Scientist: How does a small binder cover a site where greasy side chains lie among charged ones? The target comes from the fabid G-type lectin S-receptor-like serine/threonine-protein kinase At1g61500: MMCVNGLKSATTATNNELIWTSTNLKRGDDQPELHFFELDSVLIATNKFSITNKLGQGGFGHVYKGQLHGKEVAVKRLSSSSSQDDEEFRNEMILISKLQHRNLLKLVGCCIEIEEKLLIYEFMLNKSLDTFIFDDRRREELDWVIRFNIIDGIARGLVYLHRDSSLRVIHRDLKASNILLDEKMTPKIF

The starting 66-residue minibinder is: DIIEKLIEIIRLLYRPSDDPSRPISREHLMNLFRYLESFAERNGDDDDDFYEAINELYRFLASFSF

Predicted complex (target, then binder):
């Protein structure tokens, strides 16, 4: 099972806690479907993963800012060397793309090539929660209403993920650096 | 285990040195942490424990007055 940004795809299960159904994940506010991008398009979008486009890095790879079809995106370039074949990875990405919630970061697309597996996410203008919490000046930007809304939003996102038992197994890396904030300071679990 | 990580985030957001004008007393906040930690110490990870912890968090948040 491949771990993607703290999320793992789960196999189908026979008990109620692990049942995955398409009716629970259909089309709440989702207009676009998961798009499979060609590598050349992503290379252009990120200026060939130029360091000037780099947003950060983690245990599962480096993240780059890019522009695809007139929209800003974040492109996660997965580290190495999965034994998982391309079809298994593709099926996992399709399942993960059906997770639609206002408090989850939206996976917009992916790119599957022999030597590259790329995940394309919506770009969040504000940075992660840890950049606010651990900087005393930035911490003052978090008034008590904002802090309440962050906790509430994280909880709502976790309830959504937990409702399908396979999803609670998927997300094991909840921490401040994996909570992104949009322009309204709405938390997005990443 | 996920409840434990949630508690850590709440602790980071609600440090004792933060502005005392917070809408909830330190005592009430510490009672919430003790309650949620009792669920985190259960190693069973069953759905009832998760939802009970989340429901208590929601009841606690609903007591805020802004």
């Amino acid at each position: 099972m491949m771990c993607v940004n703290g999320l793992k795809s789960a196999t189908t299960a026979t008990n109620n806690e692990l049942i995955w159904t398409s009716t629970n994940l259909k089309r709440g506010d989702d207009q676009p479907e998961l798009h499979f991008f060609e590598l050349d398009s992503v290379l252009i979008a990120t200026n060939k993963f130029s360091i000037t486009n780099k947003l950060g890095q983690g245990g599962f790879g480096h993240v780059y800012k890019g522009q695809l079809h007139g929209k800003e995106v974040a492109v996660k370039r997965l580290s190495s060397s999965s034994s998982q074949d391309d079809e298994e990875f593709r099926n996992e990405m399709i399942l993960i793309s059906k997770l639609q919630h206002r408090n989850l970061l939206k996976l917009v697309g992916c790119c599957i090539e022999i030597e590259e597996k790329l995940l394309i996410y919506e770009f969040m203008l504000n940075k992660s929660l840890d950049t606010f919490i651990f900087d005393d000046r930035r911490r003052e930007e978090l008034d008590w209403v904002i802090r309440f809304n962050i906790i509430d939003g994280i909880a709502r996102g976790l309830v959504y993920l937990h409702r399908d038992s396979s999803l609670r197994v998927i997300h094991r890396d909840l921490k401040a650096s994996n909570i992104l904030l949009d322009e309204k300071m709405t938390p997005k679990i990443f | 285990d996920i409840i434990e990580k949630l508690i850590e985030i709440i602790r980071l957001l609600y440090r004792p040195s933060d502005d005392p004008s917070r809408p909830i007393s330190r005592e009430h906040l510490m009672n919430l942490f003790r309650y949620l930690e009792s669920f985190a110490e259960r190693n069973g990870d069953d759905d009832d424990d998760f939802y009970e912890a989340i429901n208590e968090l929601y009841r606690f948040l609903a007591s805020f007055s802004f």

Colleague: Its first and third helices and nearby loops face target residues including W144, I151 and R139. Positions above 100 always belong to the target. All structures and effects here come from predictions of the interface, not measurements. Each candidate is compared with the reference, the best design so far.

Scientist: What about K to Q at position 5 with H to Q at position 28?

Colleague: The pair is computed to be unfavorable. Q5 adds a hydrogen bond to the L174 backbone, and Q28 reaches F148, but L13 loses I133 and the D47 bond to H162 disappears. Neither mutation can be blamed alone.

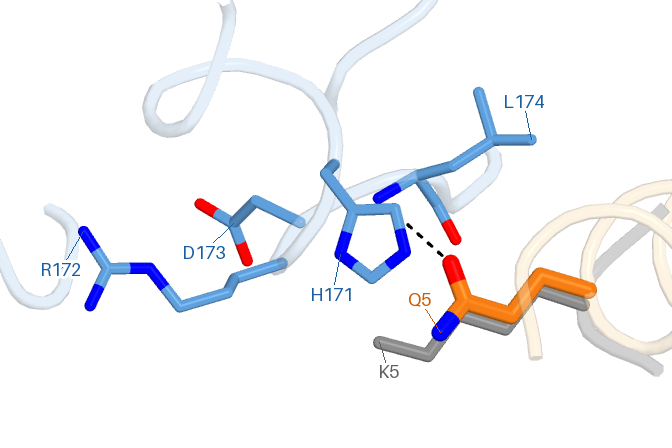
K to Q at position 5 near L174, with the old side chain gray, the new orange and target residues blue. Each close-up shows one of several predicted models, with close polar atoms joined by dashes; a bond that most other predictions lack is treated as absent in the text.

Scientist: And D to E at position 18 with F to M at position 66?

Colleague: These loop mutations are computed to be unfavorable. E18 keeps the salt bridges to R139 and R147 but leaves W144. F66 rested against W144, V145 and F148, whereas methionine finds no steady partner. Lost packing may be the cost.

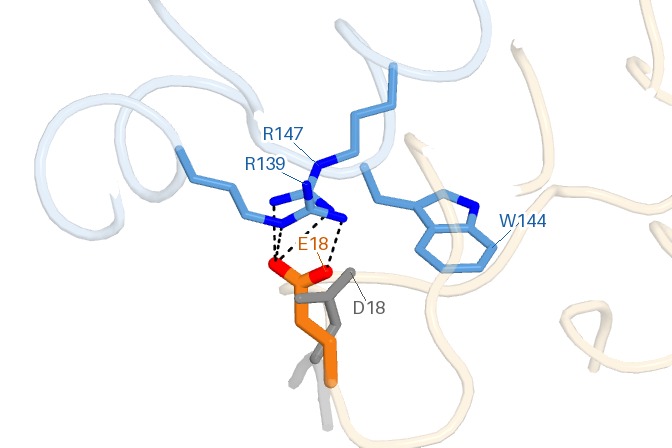
D to E at position 18, with R139, W144 and R147.

Scientist: N to I at position 43, in the second helix?

Colleague: That is computed to be favorable and becomes the reference. Asparagine had no stable contact, and isoleucine only grazes V159. The binder shifts, bringing L6 against I154 and Y14 against R147, so the benefit may come from repositioning.

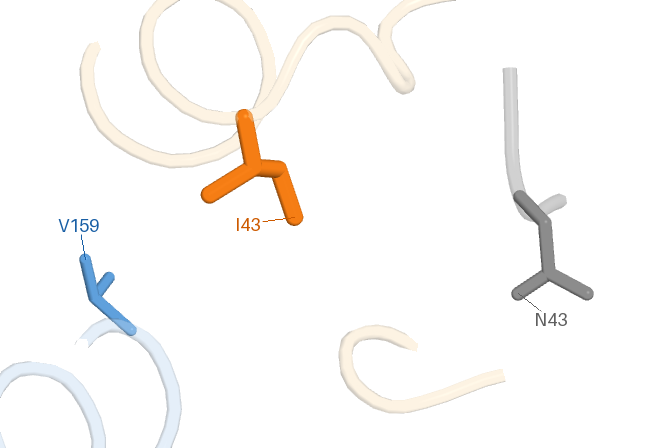
N to I at position 43 near V159, with the old binder laid onto the new pose.

Scientist: What does K to Q at position 5 do alone?

Colleague: It is computed to be about neutral, so the reference stays. This first-helix glutamine touches L174 as lysine did, and its added backbone hydrogen bond brings no evident gain.

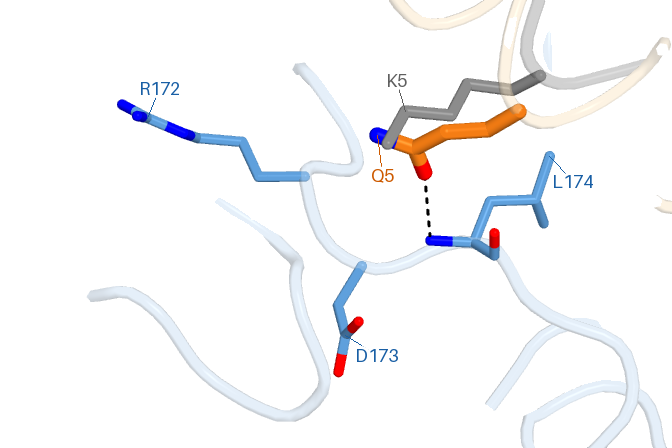
K to Q at position 5, with R172, D173 and L174.

Scientist: S to M at position 25?

Colleague: The computed effect is unfavorable. Methionine reaches W144 from a previously unengaged loop position, but the binder moves and L13 loses its backbone bond to R139. That rearrangement may outweigh the new packing.

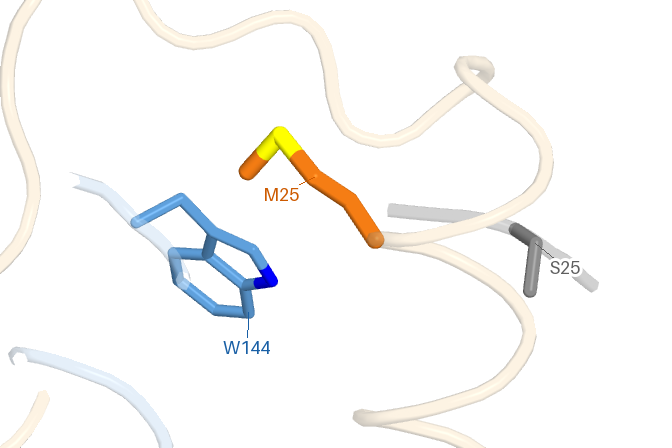
S to M at position 25 near W144, with the old binder laid onto the new pose.

Scientist: How about I to F at position 2, in the first helix?

Colleague: It is computed to be strongly unfavorable. The ring retains L158 and H162 and adds V159, yet loop hydrogen bonds to R139 and E140 vanish. Perhaps its bulk disturbs how the binder sits.

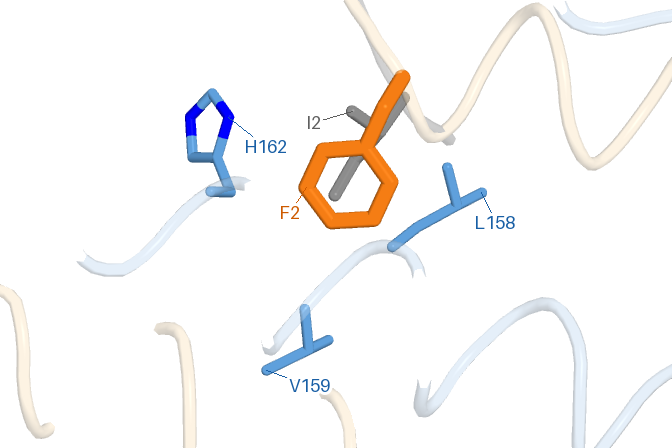
I to F at position 2, with L158, V159 and H162.

Scientist: R to L at position 22?

Colleague: Strongly unfavorable, as computed. Leucine keeps the loop's backbone bond to W144 and removes a positive charge near R147, but loses arginine's hydrogen bond to the E140 backbone. That polar link may matter more than the repulsion.

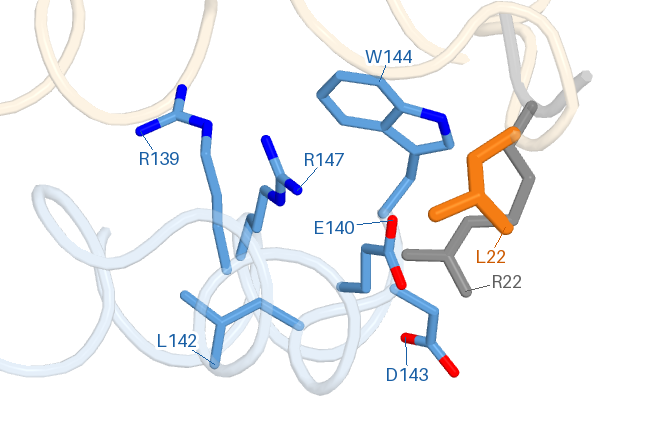
R to L at position 22, with E140, W144 and R147.

Scientist: Y to I at position 14, together with H to F at position 28?

Colleague: This candidate is computed to be highly unfavorable. F28 lies against W144 and F148, as histidine does in the reference. I14 keeps W144 but loses R147 and the hydrogen bond to the F148 backbone. Losing tyrosine is a plausible cause, though the pair doesn't isolate it.

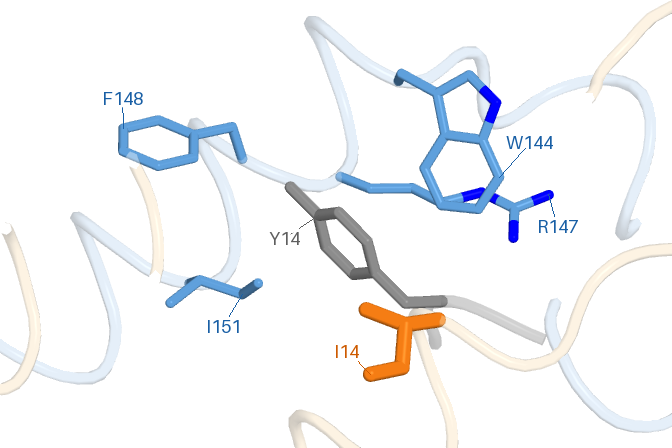
Y to I at position 14, with W144, R147 and F148.

Scientist: I to P at position 2?

Colleague: The mutation is computed to be very unfavorable. Isoleucine's packing against L158 and H162 gives way to glancing contact with L158 and L174. With phenylalanine also faring poorly, this position seems sensitive to shape.

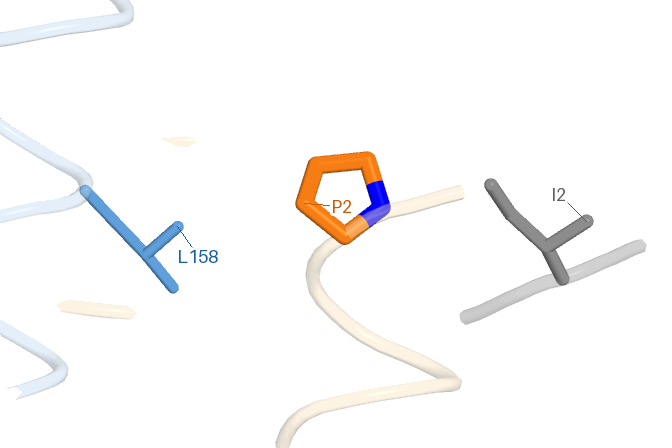
I to P at position 2 near L158, with the old binder laid onto the new pose.

Scientist: Y to K at position 14?

Colleague: It is computed to be strongly unfavorable, and the binder cannot be placed reliably. Lysine's contacts are therefore unknown, but a flexible cation probably replaces the ring poorly beside W144 and positive R147.

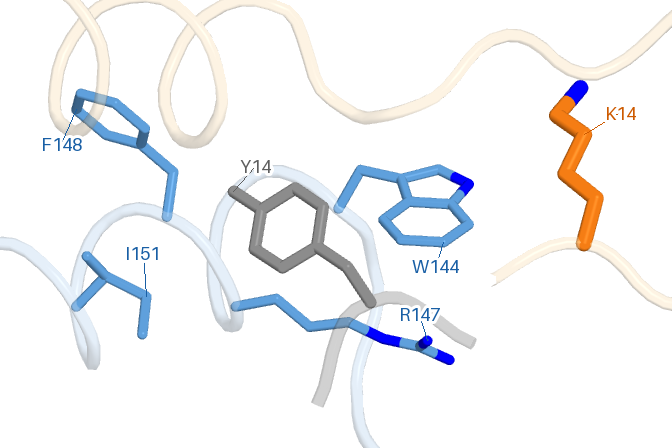
Y to K at position 14 near W144 and R147, with the variant laid onto the earlier pose.

Scientist: I to W at position 10?

Colleague: The computed result is very unfavorable, with no trustworthy arrangement of the complex. Isoleucine meets I151 from the first helix, where tryptophan may be too large.

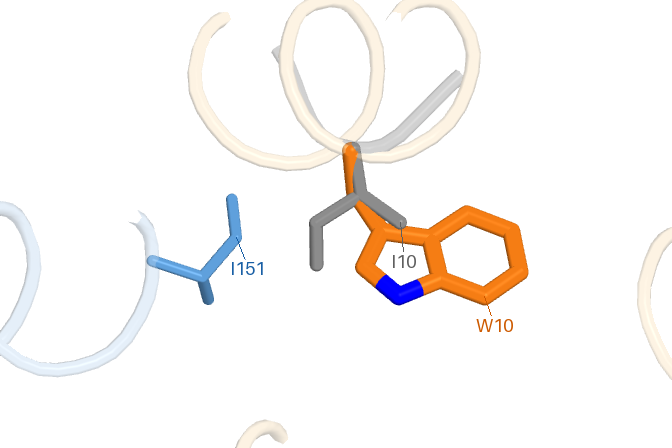
I to W at position 10, with I151.

Scientist: I to M at position 9 plus R to Y at position 15?

Colleague: Together they are computed to be strongly unfavorable. I9 sat against I154, L174 and K175, while the R15 backbone bonded to R139. The candidate's placement is too uncertain for contacts to explain the result.

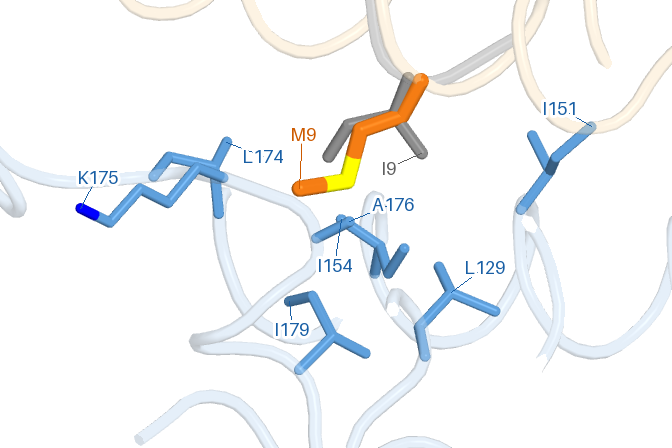
I to M at position 9, with I154, L174 and K175.

Scientist: P to V at position 23?

Colleague: That is computed to be unfavorable. A backbone bond to W144 is exchanged for contact with R147, and L13 loses packing against I133, R147 and I150. Proline's rigidity may help organize the loop.

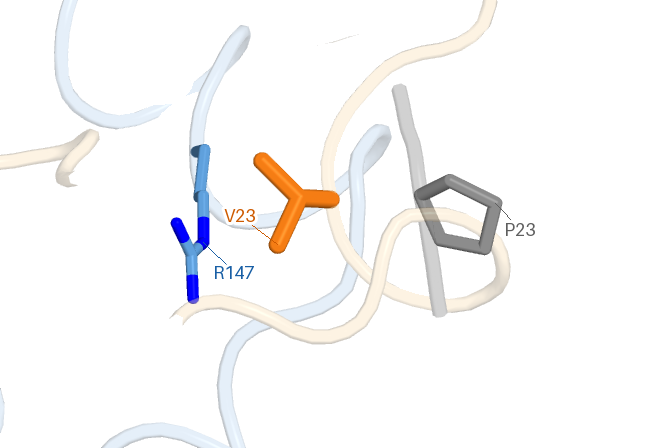
P to V at position 23 near R147, with the old binder laid onto the new pose.

Scientist: I to A at position 10 with Y to R at position 35?

Colleague: This is computed to be unfavorable by a wide margin. Alanine still touches I151, with less surface to offer. In the second helix, arginine forms a salt bridge with D152, but gives up tyrosine's contacts with F148 and A155 and approaches positive R156. Either mutation could be responsible.

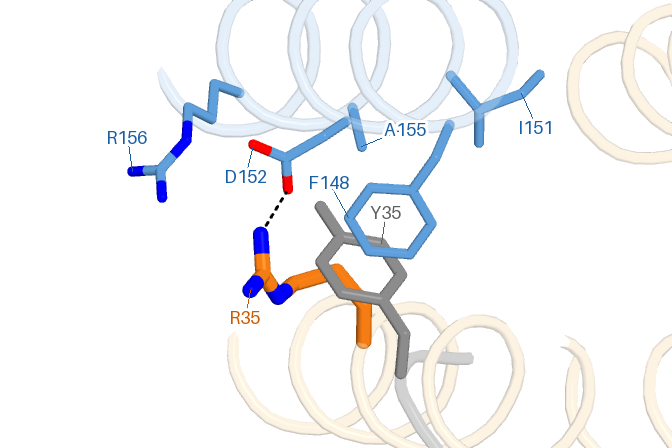
Y to R at position 35, with F148, D152, A155 and R156.

Scientist: K to Q at position 5 with L to I at position 36?

Colleague: The combination is computed to be favorable and becomes the reference. Q5 again bonds to the L174 backbone. I36 brushes I151, where leucine had no steady contact, while L13 gains L129 and R15 pairs with D136. Since glutamine alone is neutral, I36 probably contributes, by itself or with Q5.

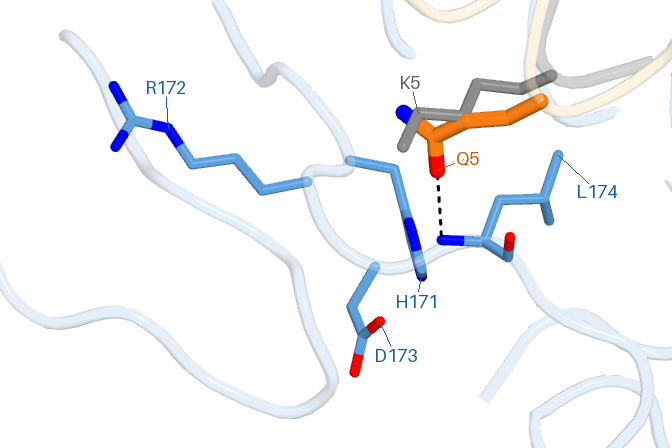
K to Q at position 5, with target residues H171 through L174.

Scientist: Which design is best overall?

Colleague: That one, carrying Q5, I36 and I43, is computed to be far more favorable than the start. Its confidently predicted interface uses the second helix in place of the third: DIIEQLIEIIRLLYRPSDDPSRPISREHLMNLFRYIESFAERIGDDDDDFYEAINELYRFLASFSF

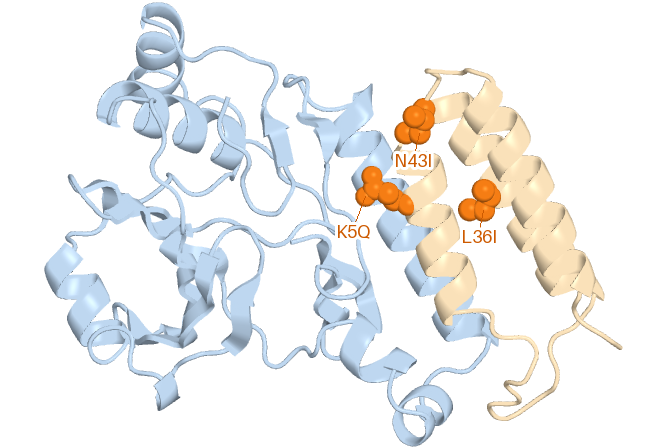
The final complex, with the target pale blue, the binder pale orange and mutated side chains as orange spheres.

Scientist: So what does this target want from a binder?

Colleague: The predictions favor aliphatic side chains along the first helix: I2 against L158, I9 against I154 and L174, and I10 and L13 against I151. In the loop, they favor keeping aromatic Y14 beside W144 and R147, acidic D18 between R139 and R147, and R22 and P23. The second helix supplies Y35 over F148 and D152, with hydrophobic F39 and I43 at V159.

They disfavor large rings at positions 2 and 10, proline at 2, lysine at 14, and the greasy loop replacements tried at 22, 23 and 25. A new local contact seems worthwhile only when the rest of the interface accommodates it.